The target is NPC intracellular cholesterol transporter 2.

Target sequence: MRVLASTFLLLAFVAAAARAEPVQFKDCGSAVGVVKEVNVSPCPSQPCELHKGQSYSVNVTFTSNTESHSSTAEVYGILMGAEIPFHIPESDGCKSGISCPIQKDRIYSYLNKLPVKSIYPSIKLLVEWKLLDDQRKIIFCWRIPLQIKG

Starting minibinder sequence: SLSEEELQEEFLKWYAFGVKEIAKKQGEKNIEKVIRKLLKNNPEIKGDLPKYSLEEIVEILKKLANQ

Folding the sequences together gives this model.
């Protein structure tokens, strides 16, 4: 009786934790690093729905295979095959949770908050997020589908 | 902060830019074909532009994308 009840509570807790799992992503050319995990919050299901007037957290766990004094983020929307630049308010990765200089074979967390402005269009797109080293080599590149909604 | 009308003008500029980039990537010279496919794939766009009918959106984007 009590063993079954304890097992049931443990399973319920694990199920709840599984709902906050990392998003599934596709690599798009990570050349001098490896993405371990991408978390977008809130995103209760994919494709992530980003509502105007709300702010979203992006947390990228990655390993660097390069040394770099700086890091620069570039974000694009892939719309019907075209890469459309998307401006983010903070493109300096060294101000986005990465302790620069970046060292080889170290694990880092890239953190960004993305406020979804009212001027953003209501479209479906594939977001592409790159982090570049000081020689503009790609530390990471990942893509996820998302929908901007009003 | 932008008025409702100013927001719709910014949306139209953004969509026109997107249409030009899509047409360039696809090698498509028919801008209207690109616009109509964009609108079909993204019905939420009409909600961004409540002042305009669908056909008005097509004509405005054709004009802006050809500038």
């Amino acid at each position: 009786m009590r063993v079954l009840a304890s097992t049931f509570l443990l399973l319920a807790f694990v199920a709840a934790a599984a709902r906050a799992e990392p998003v599934q992503f596709k690599d798009c050319g990570s050349a001098v690093g490896v993405v371990k995990e991408v978390n977008v919050s809130p995103c209760p299901s994919q494709p992530c729905e980003l509502h105007k007037g709300q702010s979203y957290s992006v947390n990228v766990t990655f390993t660097s295979n390069t040394e770099s004094h700086s890091s620069t983020a570039e974000v694009y929307g892939i719309l019907m095959g075209a890469e459309i630049p998307f401006h983010i308010p903070e493109s300096d990765g060294c101000k986005s949770g990465i302790s620069c200089p970046i060292q080889k074979d170290r694990i880092y967390s890239y953190l960004n908050k993305l406020p979804v402005k009212s001027i953003y269009p209501s479209i479906k797109l594939l977001v592409e997020w790159k982090l570049l080293d000081d020689q503009r080599k790609i530390i990471f590149c990942w893509r996820i589908p998302l929908q901007i909604k009003g | 902060s932008l008025s409702e009308e100013e927001l719709q003008e910014e949306f139209l500029k953004w969509y026109a830019f997107g249409v030009k980039e899509i047409a360039k990537k696809q090698g498509e010279k028919n801008i209207e074909k690109v616009i109509r496919k964009l609108l079909k794939n993204n019905p939420e766009i009409k909600g961004d532009l409540p002042k305009y009918s669908l056909e008005e959106i097509v004509e405005i984007l054709k004009k802006l994308a050809n500038q």

All structures and effects on binding here are computed predictions about the interface, not measurements.

The first swap is D48P, and its predicted effect on affinity is detrimental compared with the starting design, our initial reference. In the binder's third helix, D48 makes a salt bridge with target K52 and hydrogen bonds with both the backbone and side chain of target S122. Proline cannot supply that chemistry and may also distort the helix. The variant has no reliably modelled binding position, so its new contacts are unknown.

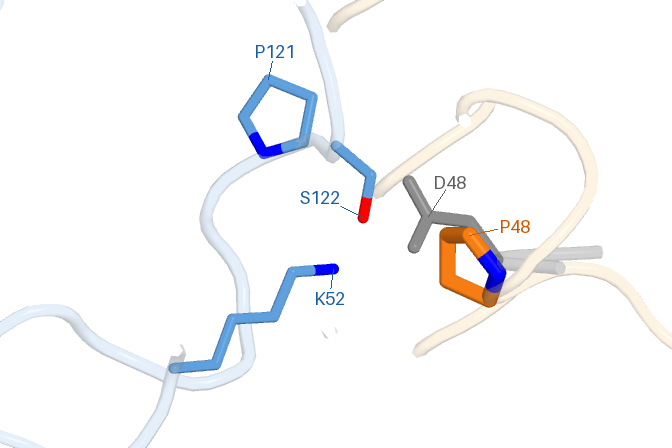
D48P laid onto the reference pose, with the old side chain in gray, the new one in orange and target K52, P121 and S122 in blue. These views use one predicted model apiece and draw its polar contacts as dashes; a bond that most other predictions lack is treated as absent in the text.

Carrying E44V, the design is probably a weaker binder than the reference. E44, also in helix 3, rests against target S122. Where valine would sit is uncertain, but a short, branched, nonpolar side chain may suit both the helix and this polar neighbour less well.

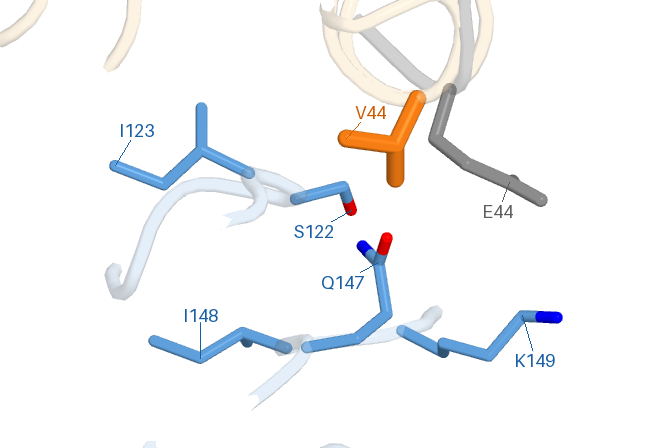
E44V overlaid on the reference pose, near target S122, I123, Q147 and K149.

I22T+Q26G is a predicted loss for binding. In helix 1, I22 packs against target L79 and M80, while Q26 hydrogen bonds to the M80 backbone. Threonine offers less hydrophobic surface and glycine has no side chain to make the bond. Either could be responsible, and the modelled complex is too uncertain to show what replaces those contacts.

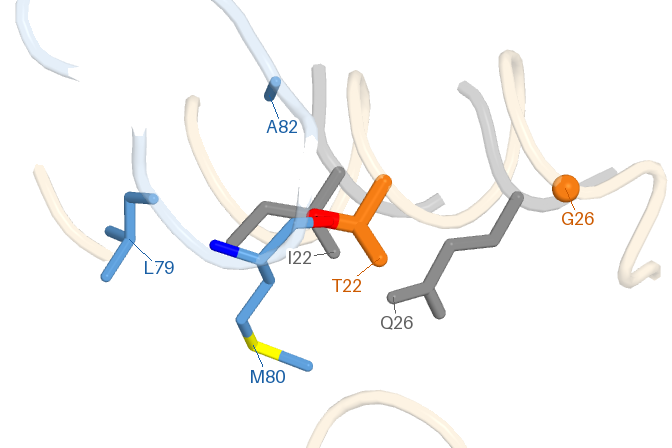
I22T+Q26G beside target L79, M80 and A82.

The computed verdict on I22F is reduced binding. Phenylalanine keeps the position hydrophobic, yet the variant finds no convincing fit. This suggests that shape matters against target L79 and M80, where a rigid ring may not fit the space isoleucine fills.

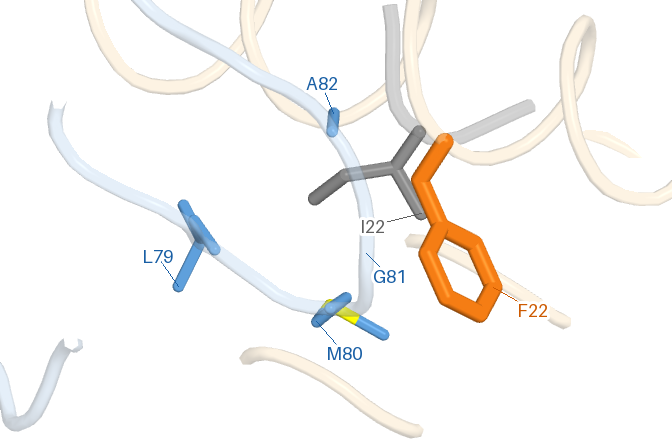
I22F beside target L79, M80, G81 and A82.

The E21R variant, built from the reference, is predicted to be the stronger binder. The helix 1 glutamate only grazes target A82 and I84, whereas arginine hydrogen bonds to the backbone of target E83. Its length probably brings the strand within reach, and a positive charge may be more welcome near that acidic residue. Binder W14 also picks up target F86. This variant becomes the reference.

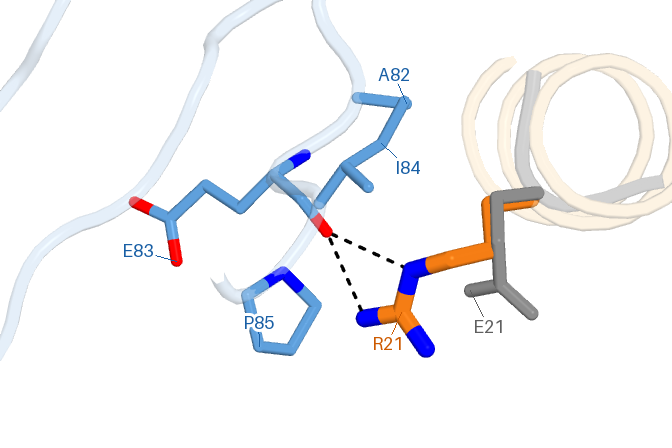
E21R alongside target A82, E83, I84 and P85.

The N42R+E44Q variant's modelled grip on the target is much looser than before. N42, in the loop ahead of helix 3, lies against target I123 and hydrogen bonds to the backbone of target K124. E44 has only glancing contacts in this reference. That makes N42 the likelier suspect, though a double swap without a dependable structure cannot settle it.

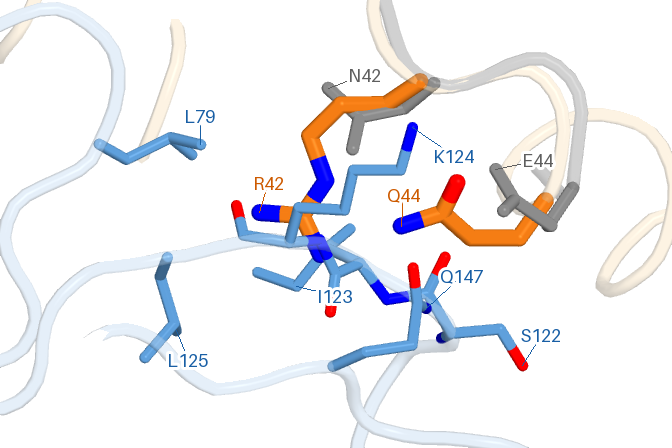
N42R+E44Q overlaid on the reference pose, near target S122, I123, K124 and Q147.

For R21N, the expected effect on affinity is detrimental. Asparagine can donate hydrogen bonds, but it is probably too short to reach the target E83 backbone as arginine does. Its own contacts cannot be assigned with confidence.

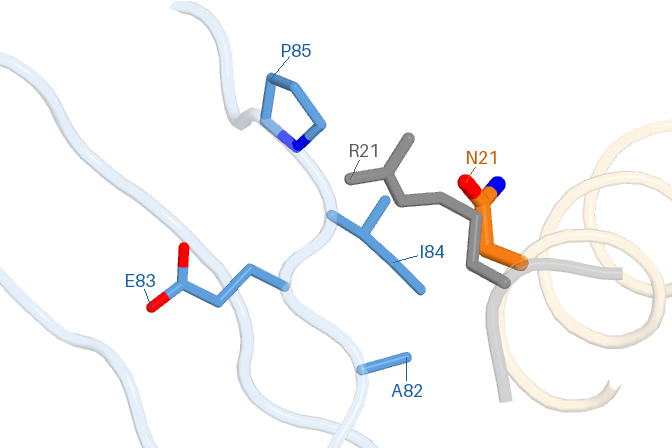
R21N alongside target A82, E83, I84 and P85.

With W14F, the design probably binds far more weakly than the reference. From helix 1, W14 spans a hydrophobic patch made of target L79, I84, F86, P121 and I123. The variant's placement is unresolved, but the smaller ring presumably cannot bridge these two stretches of the target as tryptophan does.

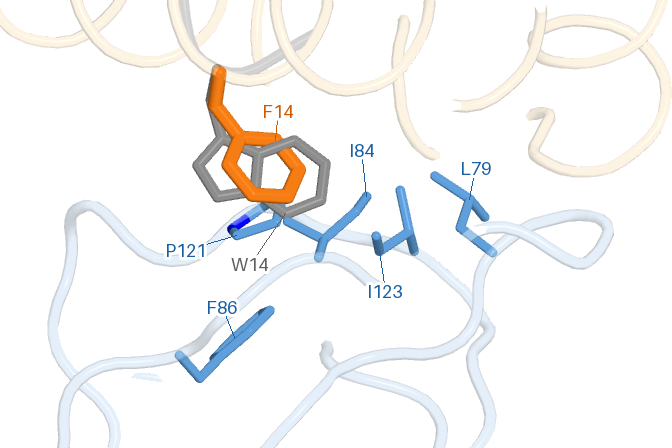
W14F among target L79, I84, F86, P121 and I123.

R21V is a large predicted loss for binding. Valine's side chain cannot replace the hydrogen bond to the target E83 backbone, and no clear bound arrangement emerges. Glutamate, asparagine and valine all trail arginine, which fits a preference for a long hydrogen bond donor. The contacts do not explain why valine costs so much.

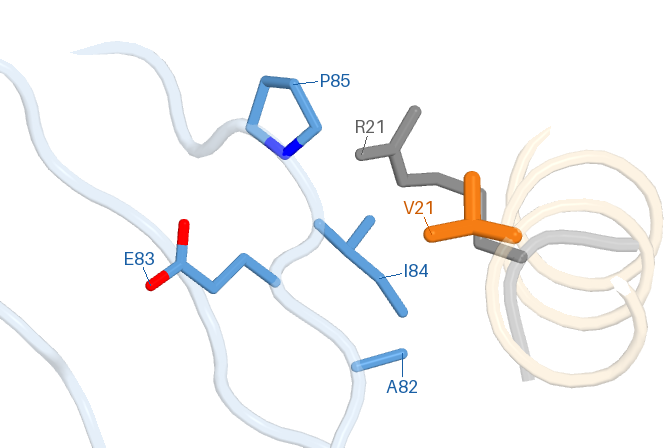
R21V alongside target A82, E83, I84 and P85.

The verdict on V34Y is sharply reduced binding in the prediction. V34, in helix 2, only brushes target M80, so lost contact hardly accounts for it. A bulky tyrosine might crowd M80 or disturb the packing of the binder's own helices, though there is no trustworthy complex to check this against.

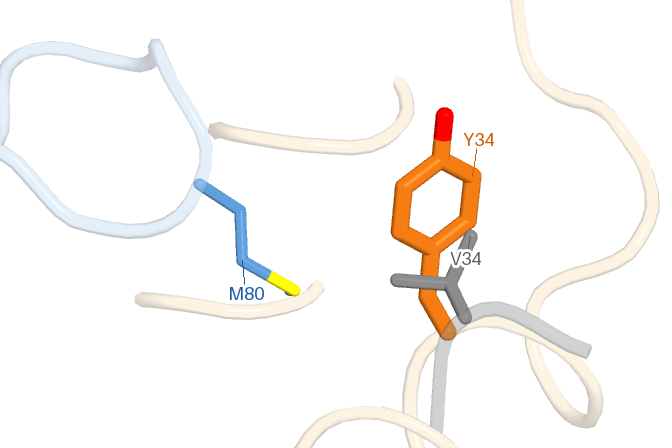
V34Y next to target M80.

Made from the same reference, the N42K variant is expected to be a much weaker binder. It gives up the asparagine that sits on target I123 and bonds to the K124 backbone, and its docking is uncertain. This time position 42 changes alone. Lysine, like arginine earlier, may be too long for that close bond, and both bring positive charge near target K124.

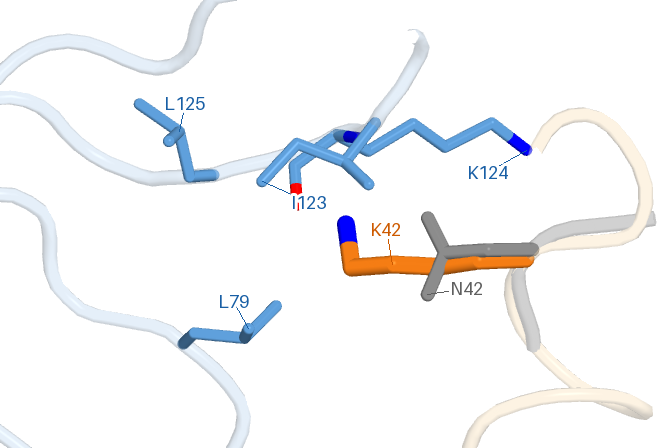
N42K overlaid on the reference pose, near target L79, I123, K124 and L125.

The Y15M+D48F variant's predicted grip is far looser than the reference's. Y15, in helix 1, covers target P121 and I123, while D48 makes the polar links to target K52 and S122. Phenylalanine cannot make those links, which echoes D48P. Still, the new contacts are unknown and methionine may share the blame.

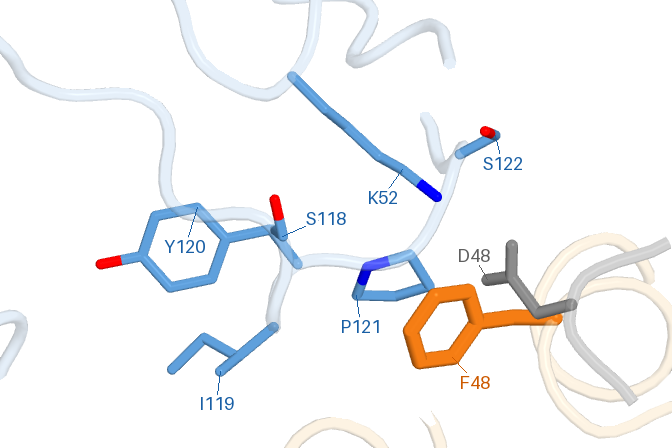
D48F with target K52, Y120, P121 and S122.

The computed effect of W14L+R21E on affinity is strongly detrimental. Leucine shrinks the side chain covering the target's hydrophobic patch, and glutamate removes the donor to the target E83 backbone. The binder cannot be placed reliably. Glutamate has already ranked below arginine here, so leucine's share is unclear, although W14F suggests that losing size hurts.

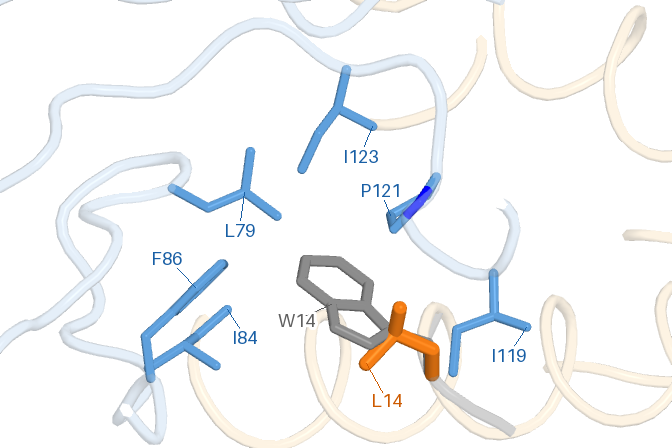
W14L overlaid on the reference pose, among target L79, I84, F86, P121 and I123.

Carrying Y15E+K25Q, the design is probably a far weaker binder. In the reference, Y15 meets target P121 and I123, and K25, further along helix 1, lies across target G81 and A82. Putting a charge against nonpolar P121 and I123 could be costly, but neither swap is tested alone and the variant's geometry is in doubt.

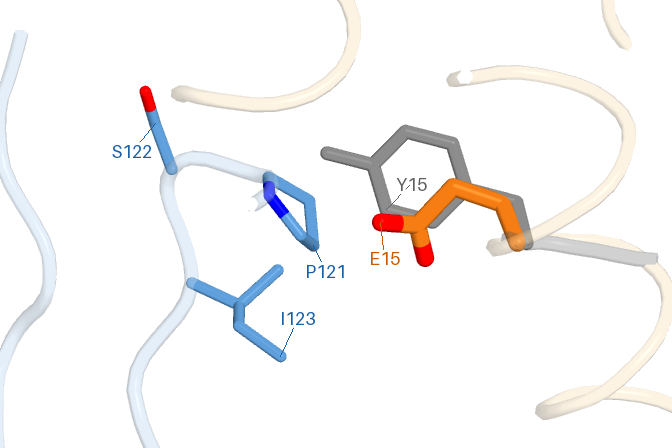
Y15E overlaid on the reference pose, near target P121, S122 and I123.

G18A is a large predicted gain for binding. Glycine in helix 1 scarcely reaches target I84, whereas alanine's methyl group packs against it. Binder R21 also gains contact with target P85, and binder E44 with target I123. Alanine probably fills a small gap while steadying the helix, since it favors helical structure much more than glycine does. G18A joins E21R in the reference.

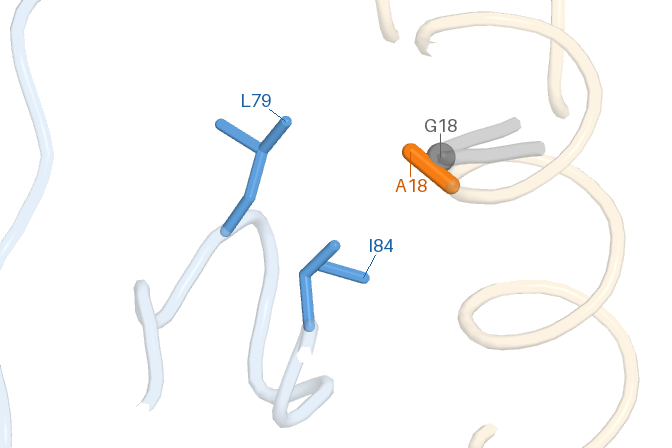
G18A facing target L79 and I84.

The computed verdict on F11M+Y15L is improved binding. In helix 1, M11 keeps phenylalanine's contacts with target I119 and P121 but drops Y120, while L15 keeps target P121 but drops I123. Elsewhere, binder W14 gains target Y120, binder Q26 regains its bond to the target M80 backbone, and target I123 gains contact with binder N42 while losing binder E44. The slimmer side chains may let their neighbours settle more closely, but neither swap can be credited alone. Both are kept.

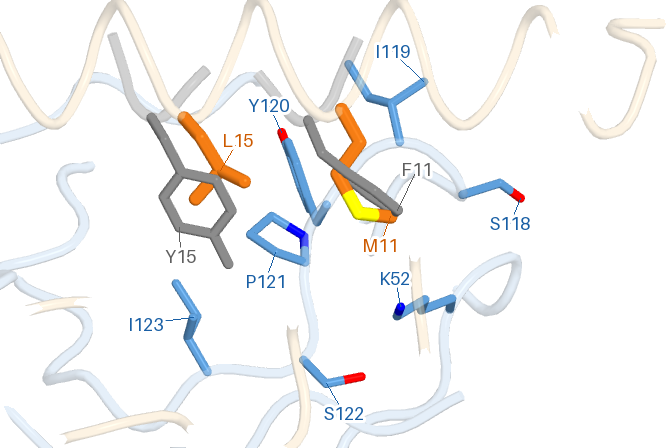
F11M+Y15L beside target I119, Y120, P121 and I123.

The best design overall is F11M+Y15L+G18A+E21R, which has a confidently modelled interface and is predicted to bind far better than the start.

Final sequence: SLSEEELQEEMLKWLAFAVKRIAKKQGEKNIEKVIRKLLKNNPEIKGDLPKYSLEEIVEILKKLANQ

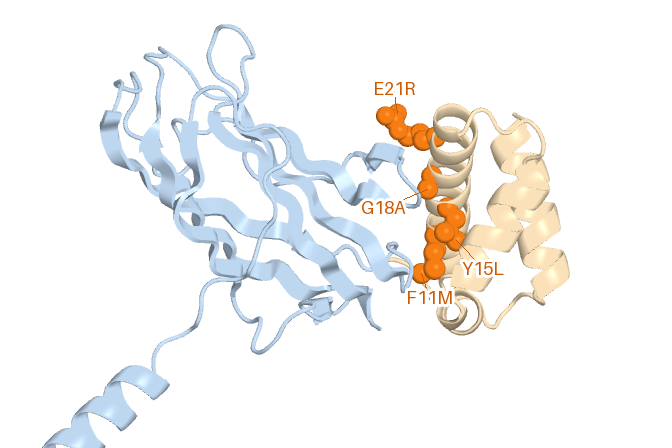
The whole final complex, with the target in pale blue, the binder in pale orange and the side chains that differ from the start as orange spheres.

For this target, the predictions favor a closely fitted hydrophobic face on helix 1. Binder W14 is its centre, spanning target L79, I84, F86, Y120, P121 and I123. Alanine is preferred over glycine at binder position 18, where it joins F17 against target I84, and binder I22 and L38 cover target L79 and M80. At binder positions 11 and 15, methionine and leucine together do better around target P121 than the aromatic pair.

Around that face, the predictions favor polar side chains of suitable reach, several of them bonding to the target's backbone. That means arginine at 21 for target E83, glutamine at 26 for target M80, asparagine at 42 for target K124, and aspartate at 48 for target S122 and K52, although Q26 is never tested alone. Glutamate at 44 is preferred to valine and forms a salt bridge with target K149 in the final model. On the binder, the predictions argue against shrinking W14, shortening R21, placing an aromatic ring at 22 or 34, putting a long basic residue at 42, or giving up the carboxylate at 48.